The target was a heme-binding protein from Granulosicoccus, possibly a single domain of it, with the sequence: MLNHRPELNDTSALLILEAARNHAIAIGVAQNIVIVDASGHMLAMCRMQGAKFLSIETATAKAVTAASIAAPTGNAPEEAGKLLGITTQGKFTNLKGGLPVIIDGQVAGAVGVGSGAPDQDIAVAQAGIDALMQALA

The binder was a nanobody of 119 residues, which began as: QVQLAETGGGLVQPGGARTLSCAASESVSSFVYMGWYRQAPGKPRELVAEILSDGDIYYGDSLKGRFTISRDNAANTVNLQMNNLAPEDTALYYCNAALEKDSRYYSYWGQGTQVTVSS

The predicted pose of the binder on its target:
Amino acid sequence: MLNHRPELNDTSALLILEAARNHAIAIGVAQNIVIVDASGHMLAMCRMQGAKFLSIETATAKAVTAASIAAPTGNAPEEAGKLLGITTQGKFTNLKGGLPVIIDGQVAGAVGVGSGAPDQDIAVAQAGIDALMQALA
Amino acid sequence: QVQLAETGGGLVQPGGARTLSCAASESVSSFVYMGWYRQAPGKPRELVAEILSDGDIYYGDSLKGRFTISRDNAANTVNLQMNNLAPEDTALYYCNAALEKDSRYYSYWGQGTQVTVSS
């Protein structure tokens, strides 16, 4: 018995990354952008010059968390989010800026963006996902 | 289901001005962001302007100073004022908005409105 689902590969991850980076350039905010597959393994990443280096860690955690929970990051109850962060040694984060890539109702991967304000991080991540969805249409 | 409807497109002379309007079926203040994109024939879709929920505004680099985005809560629209139009601005202009609901993120696109700047 086998599971079948769409999953991001390096080609789709690079497409997402380019569109997300272009959006970050357009809004003038240097970002760390991380794309993971459905299992939370990194497919691609970009550290834009000027991005806060600790946001490498938070962008990675946002991507991994979004893939794991199949939902945007940042919506767990505050206390549960802290405990999950501690229990997972930082792999889980309750910081906004992680978005899952959902295809046919299944998690195909996720995007995590850090170094901006929460709405900036979300806009950059969504721009990448929108570019993928347009290419798949 | 959120619906976005663009109006205000059409034919305009070089140097002219145009205001595009995007009417939303939900309050324009409820979106995480709203904005305008454009796509010229044979080119990728590019960001023109966006306004975030906190009121912060961003413009695409090539469009700075000529275009102004605003949110009109009374009319429930997001408007794009375009000045000093050139043939290079000829494109299909799309309204885009994102909403977070029930721990999900939804991105919506209008059908687009054509702006044609005659050369």

The site lay mostly on helices of the target, one stretch bearing H23, A26 and I27 and another running from D119 to Q134, where acidic, amide and nonpolar side chains were interspersed. It also took in L99 on a strand and P72, N75 and K96 in loops. Residues are numbered sequentially along each chain, not by an antibody scheme. All structures, and the effect of every edit, were computed rather than measured.

The first step, R104N in CDR3, gave a large predicted gain in binding. The starting nanobody could not be placed reliably on the target, whereas the variant settled with N104 just grazing the target's A71 and P72. Such light contact did not explain the gain, although a long, charged arginine may have been harder to accommodate beside this loop. The edit was carried forward.

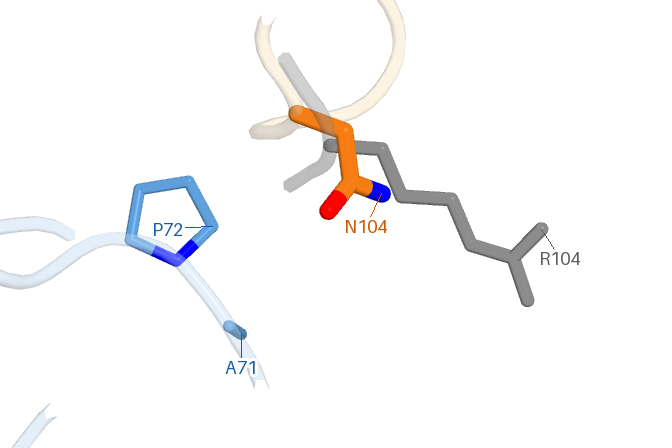
R104N is shown with target residues A71 and P72, the old side chain in gray, the new in orange and the target's residues in blue. The close-ups each come from a single predicted structure, whose polar contacts are dashed; the description keeps to bonds found in a majority of the models.

With V32E in CDR1, the nanobody was expected to be a much weaker binder than the best design so far. The valine had rested against the target's D119, and the variant had no dependable placement. Repulsion between neighbouring carboxylates was a likely cause.

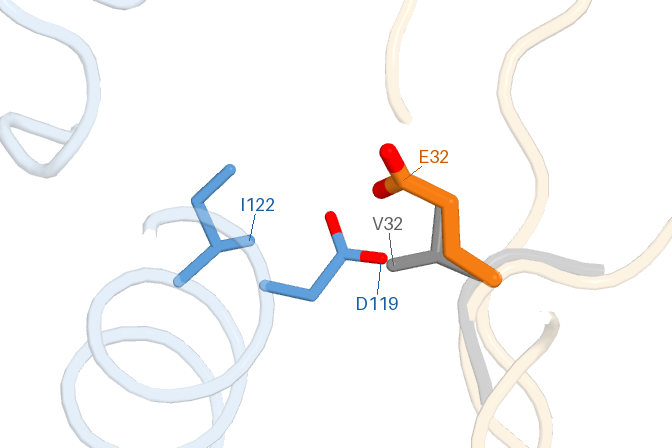
V32E is laid onto the earlier design's pose, with target residues D119 and I122.

V32F/S107R brought a large predicted loss. Before the edits, V32 had touched the target's D119, while S107 in CDR3 had lain against its Q126 and hydrogen-bonded to its D130. Afterwards the binding mode was uncertain. Either larger side chain could have crowded the interface, but the step did not separate them.

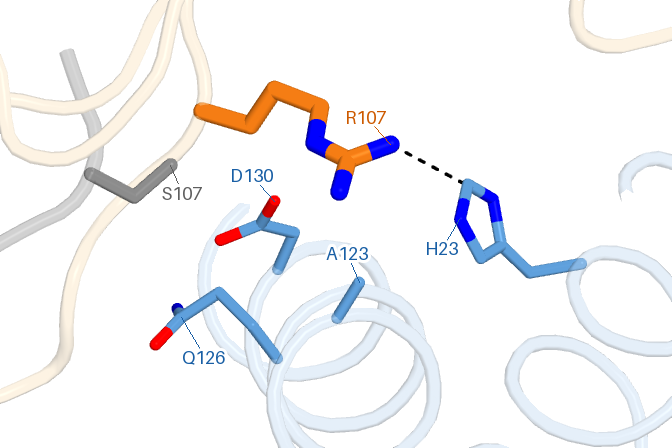
S107R is shown with target residues H23, A123, Q126 and D130.

Y33F/S103T was also expected to bind far more weakly. Y33 in CDR1 had covered the target's A123 and Q126, and S103 in CDR3 had met its N75. Although the edits only removed a hydroxyl and added a methyl group, no reliable complex emerged, and neither could be blamed alone.

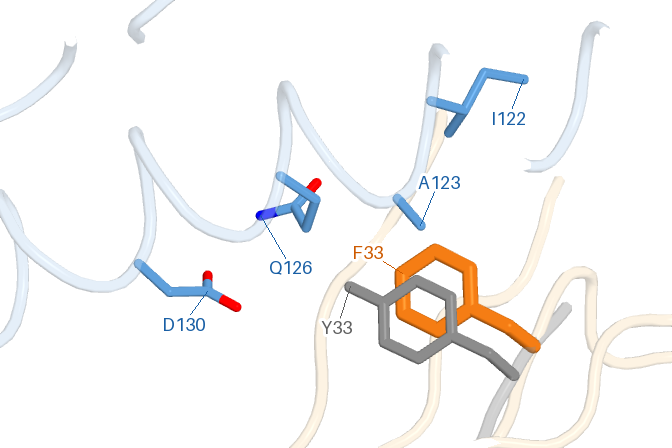
Y33F appears with target residues I122, A123, Q126 and D130.

For S103P/Y105F, the prediction was a large loss. Y105 in CDR3 had sat on a nonpolar patch formed by the target's P72, L99 and I122, and the variant found no clear position. Phenylalanine preserves the ring, so the cause may have been the missing hydroxyl, a proline constraining the loop beside the target's N75, or both.

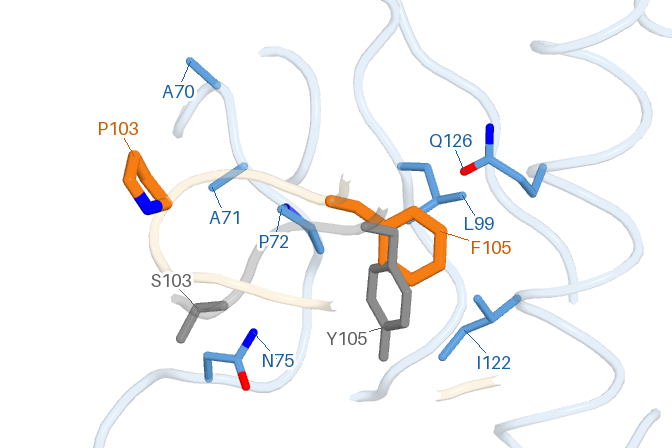
Y105F and S103P are shown with target residues including P72, N75, L99 and I122.

The next step, S103G/S107A, yielded what was expected to be a much weaker binder. Its position on the target was unresolved. Glycine removed the side chain that had met the target's N75, and alanine lacked the hydroxyl with which serine had probably bonded to its D130. Either might have mattered.

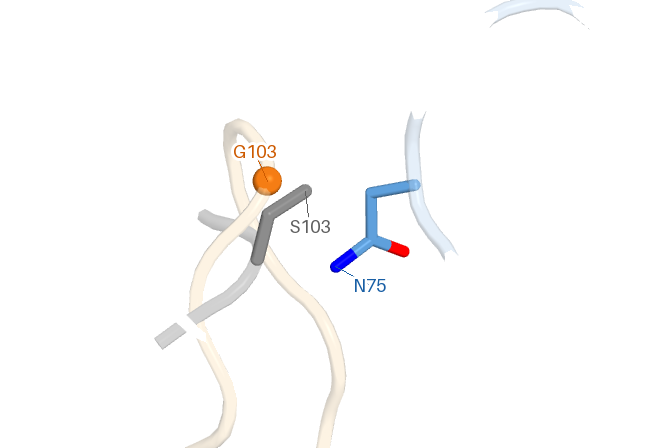
S103G is shown beside the target's N75.

Y33I/Y105T led to a large predicted loss. The two tyrosines had covered the target's A123 and Q126 and its nonpolar patch, respectively, and without them the nanobody could not be placed with confidence. Shorter, branched side chains plausibly failed to span one or both surfaces.

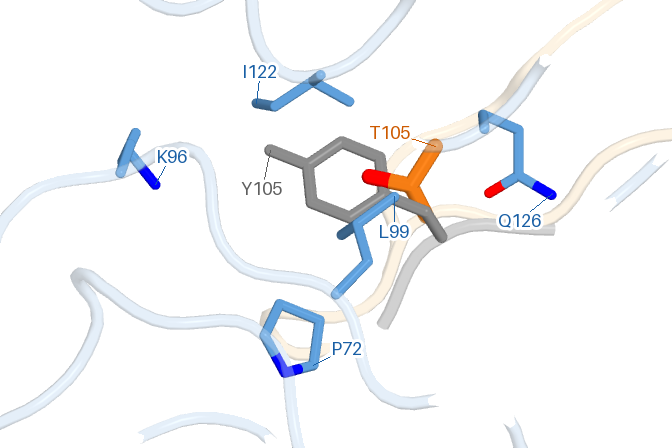
Y105T is laid onto the earlier design's pose, with target residues P72, K96, L99, I122 and Q126.

Y58H in CDR2 was expected to make a weaker binder. Like tyrosine, histidine lay against the target's I27 and hydrogen-bonded to its Q120, so the contacts did not account for the difference. The smaller, more polar ring may have been a poorer partner for isoleucine. The best design so far still carried R104N alone.

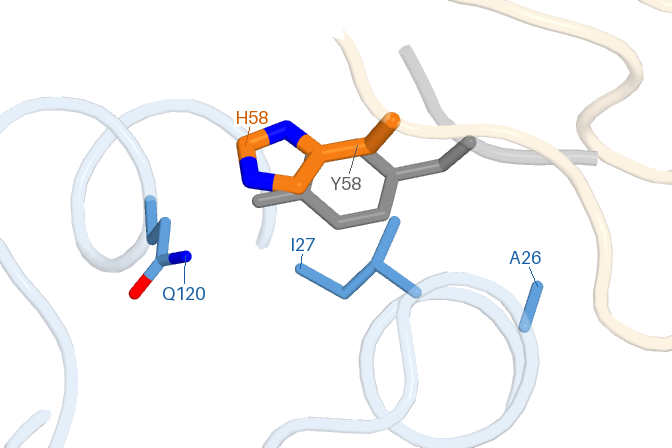
Y58H appears with target residues A26, I27 and Q120.

A98L in CDR3 produced a large predicted gain. Alanine had made no lasting contact, whereas leucine reached the target's Q126, which the binder's Y33 ceased to touch. The longer side chain probably filled empty space against the methylene groups of the glutamine. A98L joined R104N in the best design so far.

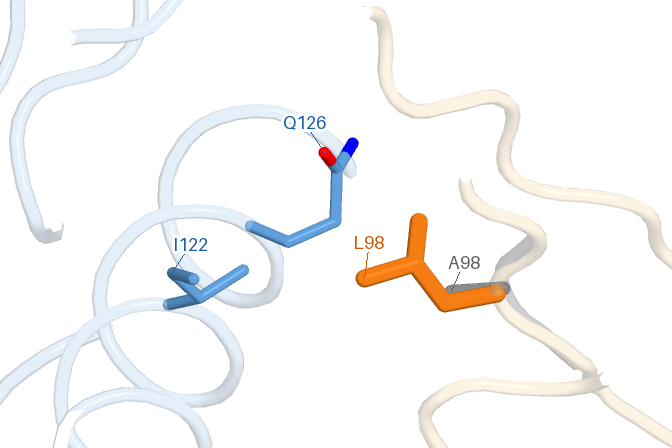
A98L is shown with target residues I122 and Q126.

At the same position, L98Y caused a large predicted loss. Leucine had fitted against the target's Q126, but with tyrosine the complex became uncertain. Together with the alanine result, this suggested a space of limited size, suited to a medium aliphatic side chain and too tight for a rigid ring.

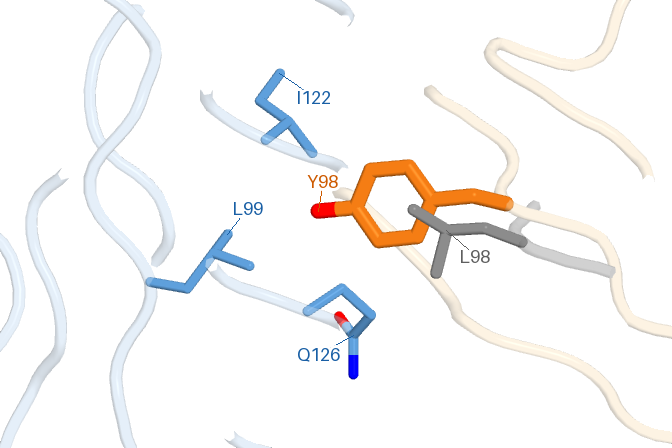
L98Y appears with target residues L99, I122 and Q126.

The Y105Q variant was expected to be a far weaker binder. Glutamine still reached the target's P72 and I122 but no longer its L99, and the binder's V32 came into contact with the target's I122. This single edit implied that the nonpolar patch was better covered by a broad ring than by a slender polar side chain.

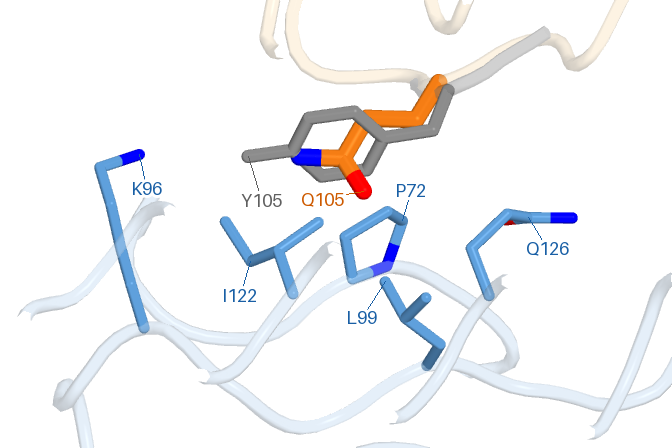
Y105Q is shown with target residues P72, K96, L99, I122 and Q126.

Y58L resulted in a predicted loss. Leucine stayed against the target's I27 but could not hydrogen-bond to its Q120. Since histidine had kept that bond and also fallen short, tyrosine's advantage probably lay in combining a large ring with a polar tip.

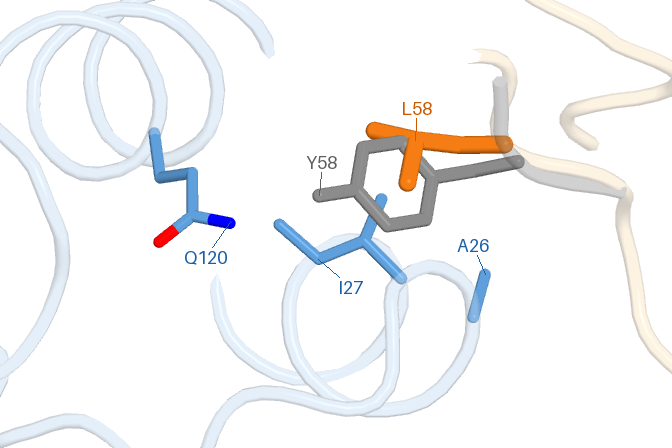
Y58L is shown with target residues A26, I27 and Q120.

On its own, S103G left predicted binding essentially unchanged. Serine's packing against the target's N75 gave way to a hydrogen bond from the glycine backbone, and the binder's S53 lost its bond to the target's D119. This tolerance pointed to S107A as the costly half of S103G/S107A, though that pair had been tried before A98L. Serine was retained.

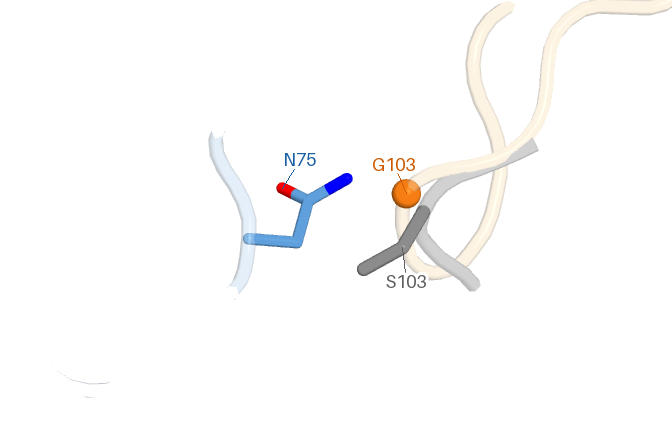
S103G appears with the target's N75.

Y58R/Y105E was expected to weaken binding greatly. The edits replaced the rings that had met the target's I27 and its nonpolar patch, and no trustworthy arrangement remained. Charged groups were probably unsuited to these surfaces, in keeping with the losses from single edits at both positions.

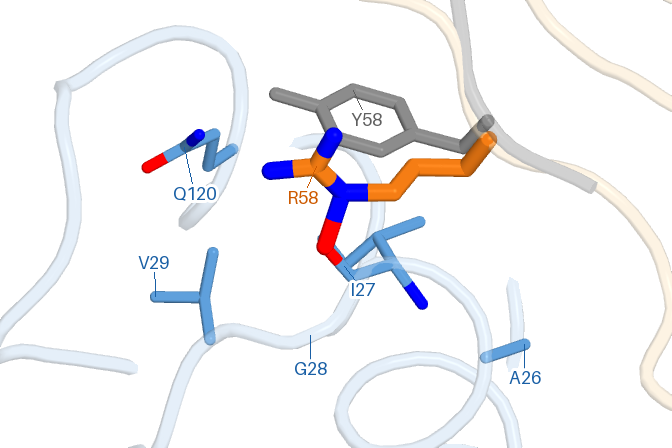
Y58R is shown with target residues A26, I27, G28, V29 and Q120.

A predicted loss followed V32I/L52P. Isoleucine pressed more fully against the target's D119 than valine had, but proline in CDR2 gave up leucine's faint contact with the target's Q120. The binder's L47 also parted from the target's H23, and the binder's S53 no longer bonded to D119. Proline may have distorted CDR2, although its effect was not isolated.

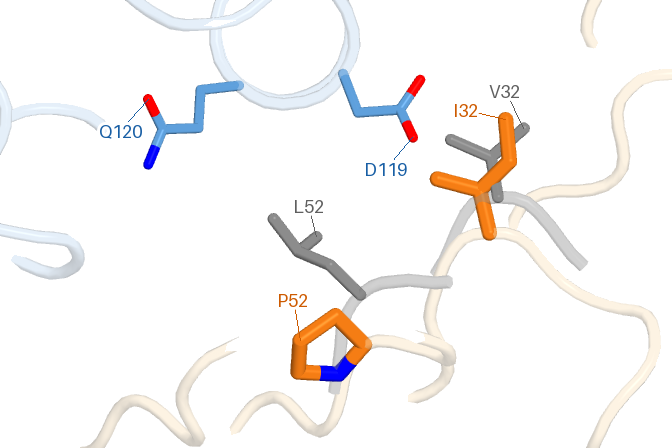
V32I and L52P are shown with target residues D119 and Q120.

With Y33F/N104R, the nanobody was expected to be a weaker binder. F33 kept the contact with the target's A123 and added its Q126, while the restored arginine skimmed the target's P72 much as asparagine had. These contacts offered no explanation. The result agreed with the earlier preference for N104, but the missing tyrosine hydroxyl could also have contributed.

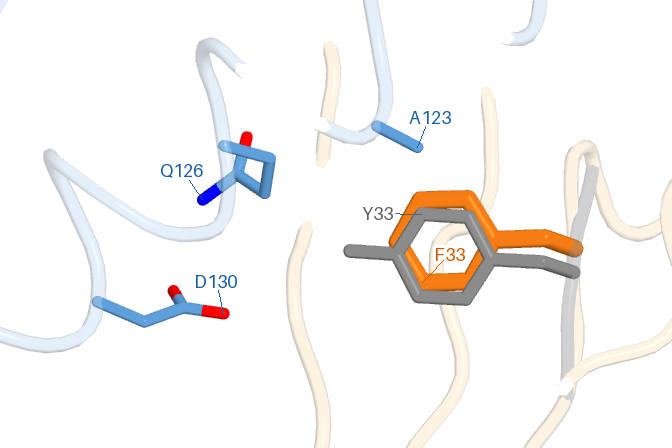
Y33F appears with target residues A123, Q126 and D130.

V32K/L52W gave a predicted gain. Where valine and leucine had only brushed the target, K32 formed a salt bridge with its D119, and W52 spread across its I27, D119, Q120 and A123. The binder's S103 gained a hydrogen bond to the target's N75. Against this, the binder's E100 came close to the like-charged D119, its L47 left the target's H23, and its S53 and Y58 lost their hydrogen bonds to D119 and Q120. Charge pairing and broader packing together presumably outweighed these costs, and both edits were kept.

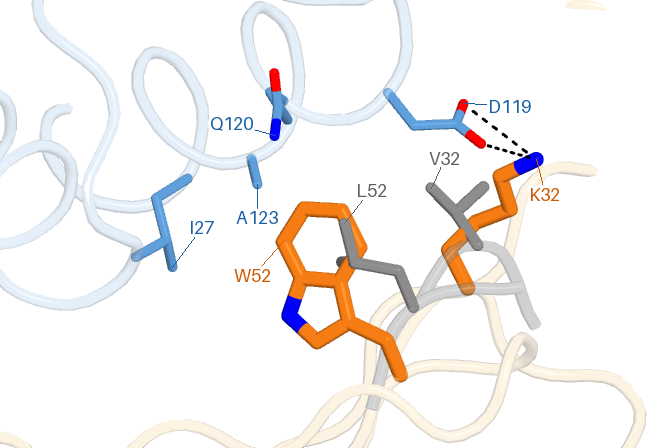
L52W and V32K are shown with target residues I27, D119, Q120 and A123.

The best design overall, V32K/L52W/A98L/R104N, had a confidently modelled interface and was expected to be a much stronger binder than the start. Its sequence was: QVQLAETGGGLVQPGGARTLSCAASESVSSFKYMGWYRQAPGKPRELVAEIWSDGDIYYGDSLKGRFTISRDNAANTVNLQMNNLAPEDTALYYCNALLEKDSNYYSYWGQGTQVTVSS

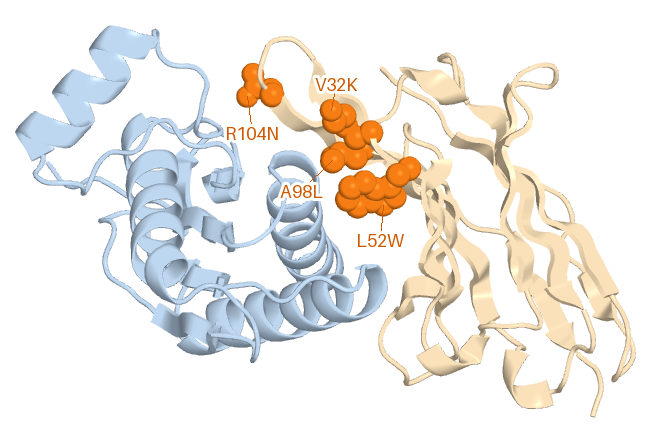
The whole final complex is shown with the target in pale blue, the binder in pale orange and the side chains that differ from the start as orange spheres.

Against this target, the predictions favored a binder that combined nonpolar packing with matched polar partners. In CDR3, that meant tyrosine at 105 over the target's P72, L99 and I122, leucine at 98 against its Q126, asparagine rather than arginine at 104, and probably a small hydrogen-bonding residue at 107 for its D130. Position 103 accepted serine or glycine. In the other loops, tyrosine was preferred at 58 beside the target's A26 and I27, and lysine at 32 and tryptophan at 52 were favored as a pair around its D119. The binder's Y33 covered the target's A123 but was never edited alone.

The framework contributed too, though no edit tested it: the binder's Y37 joined E50 of CDR2 in bonding to the target's H23, and its Q39, R45 and W109 engaged the target around D130 and Q134. The predictions argued against an acid at 32, a bulky ring at 98, and smaller or charged replacements for the tyrosines at 58 and 105. On the weaker evidence of paired edits, they also argued against proline at 52 or 103 and against replacing the serine at 107.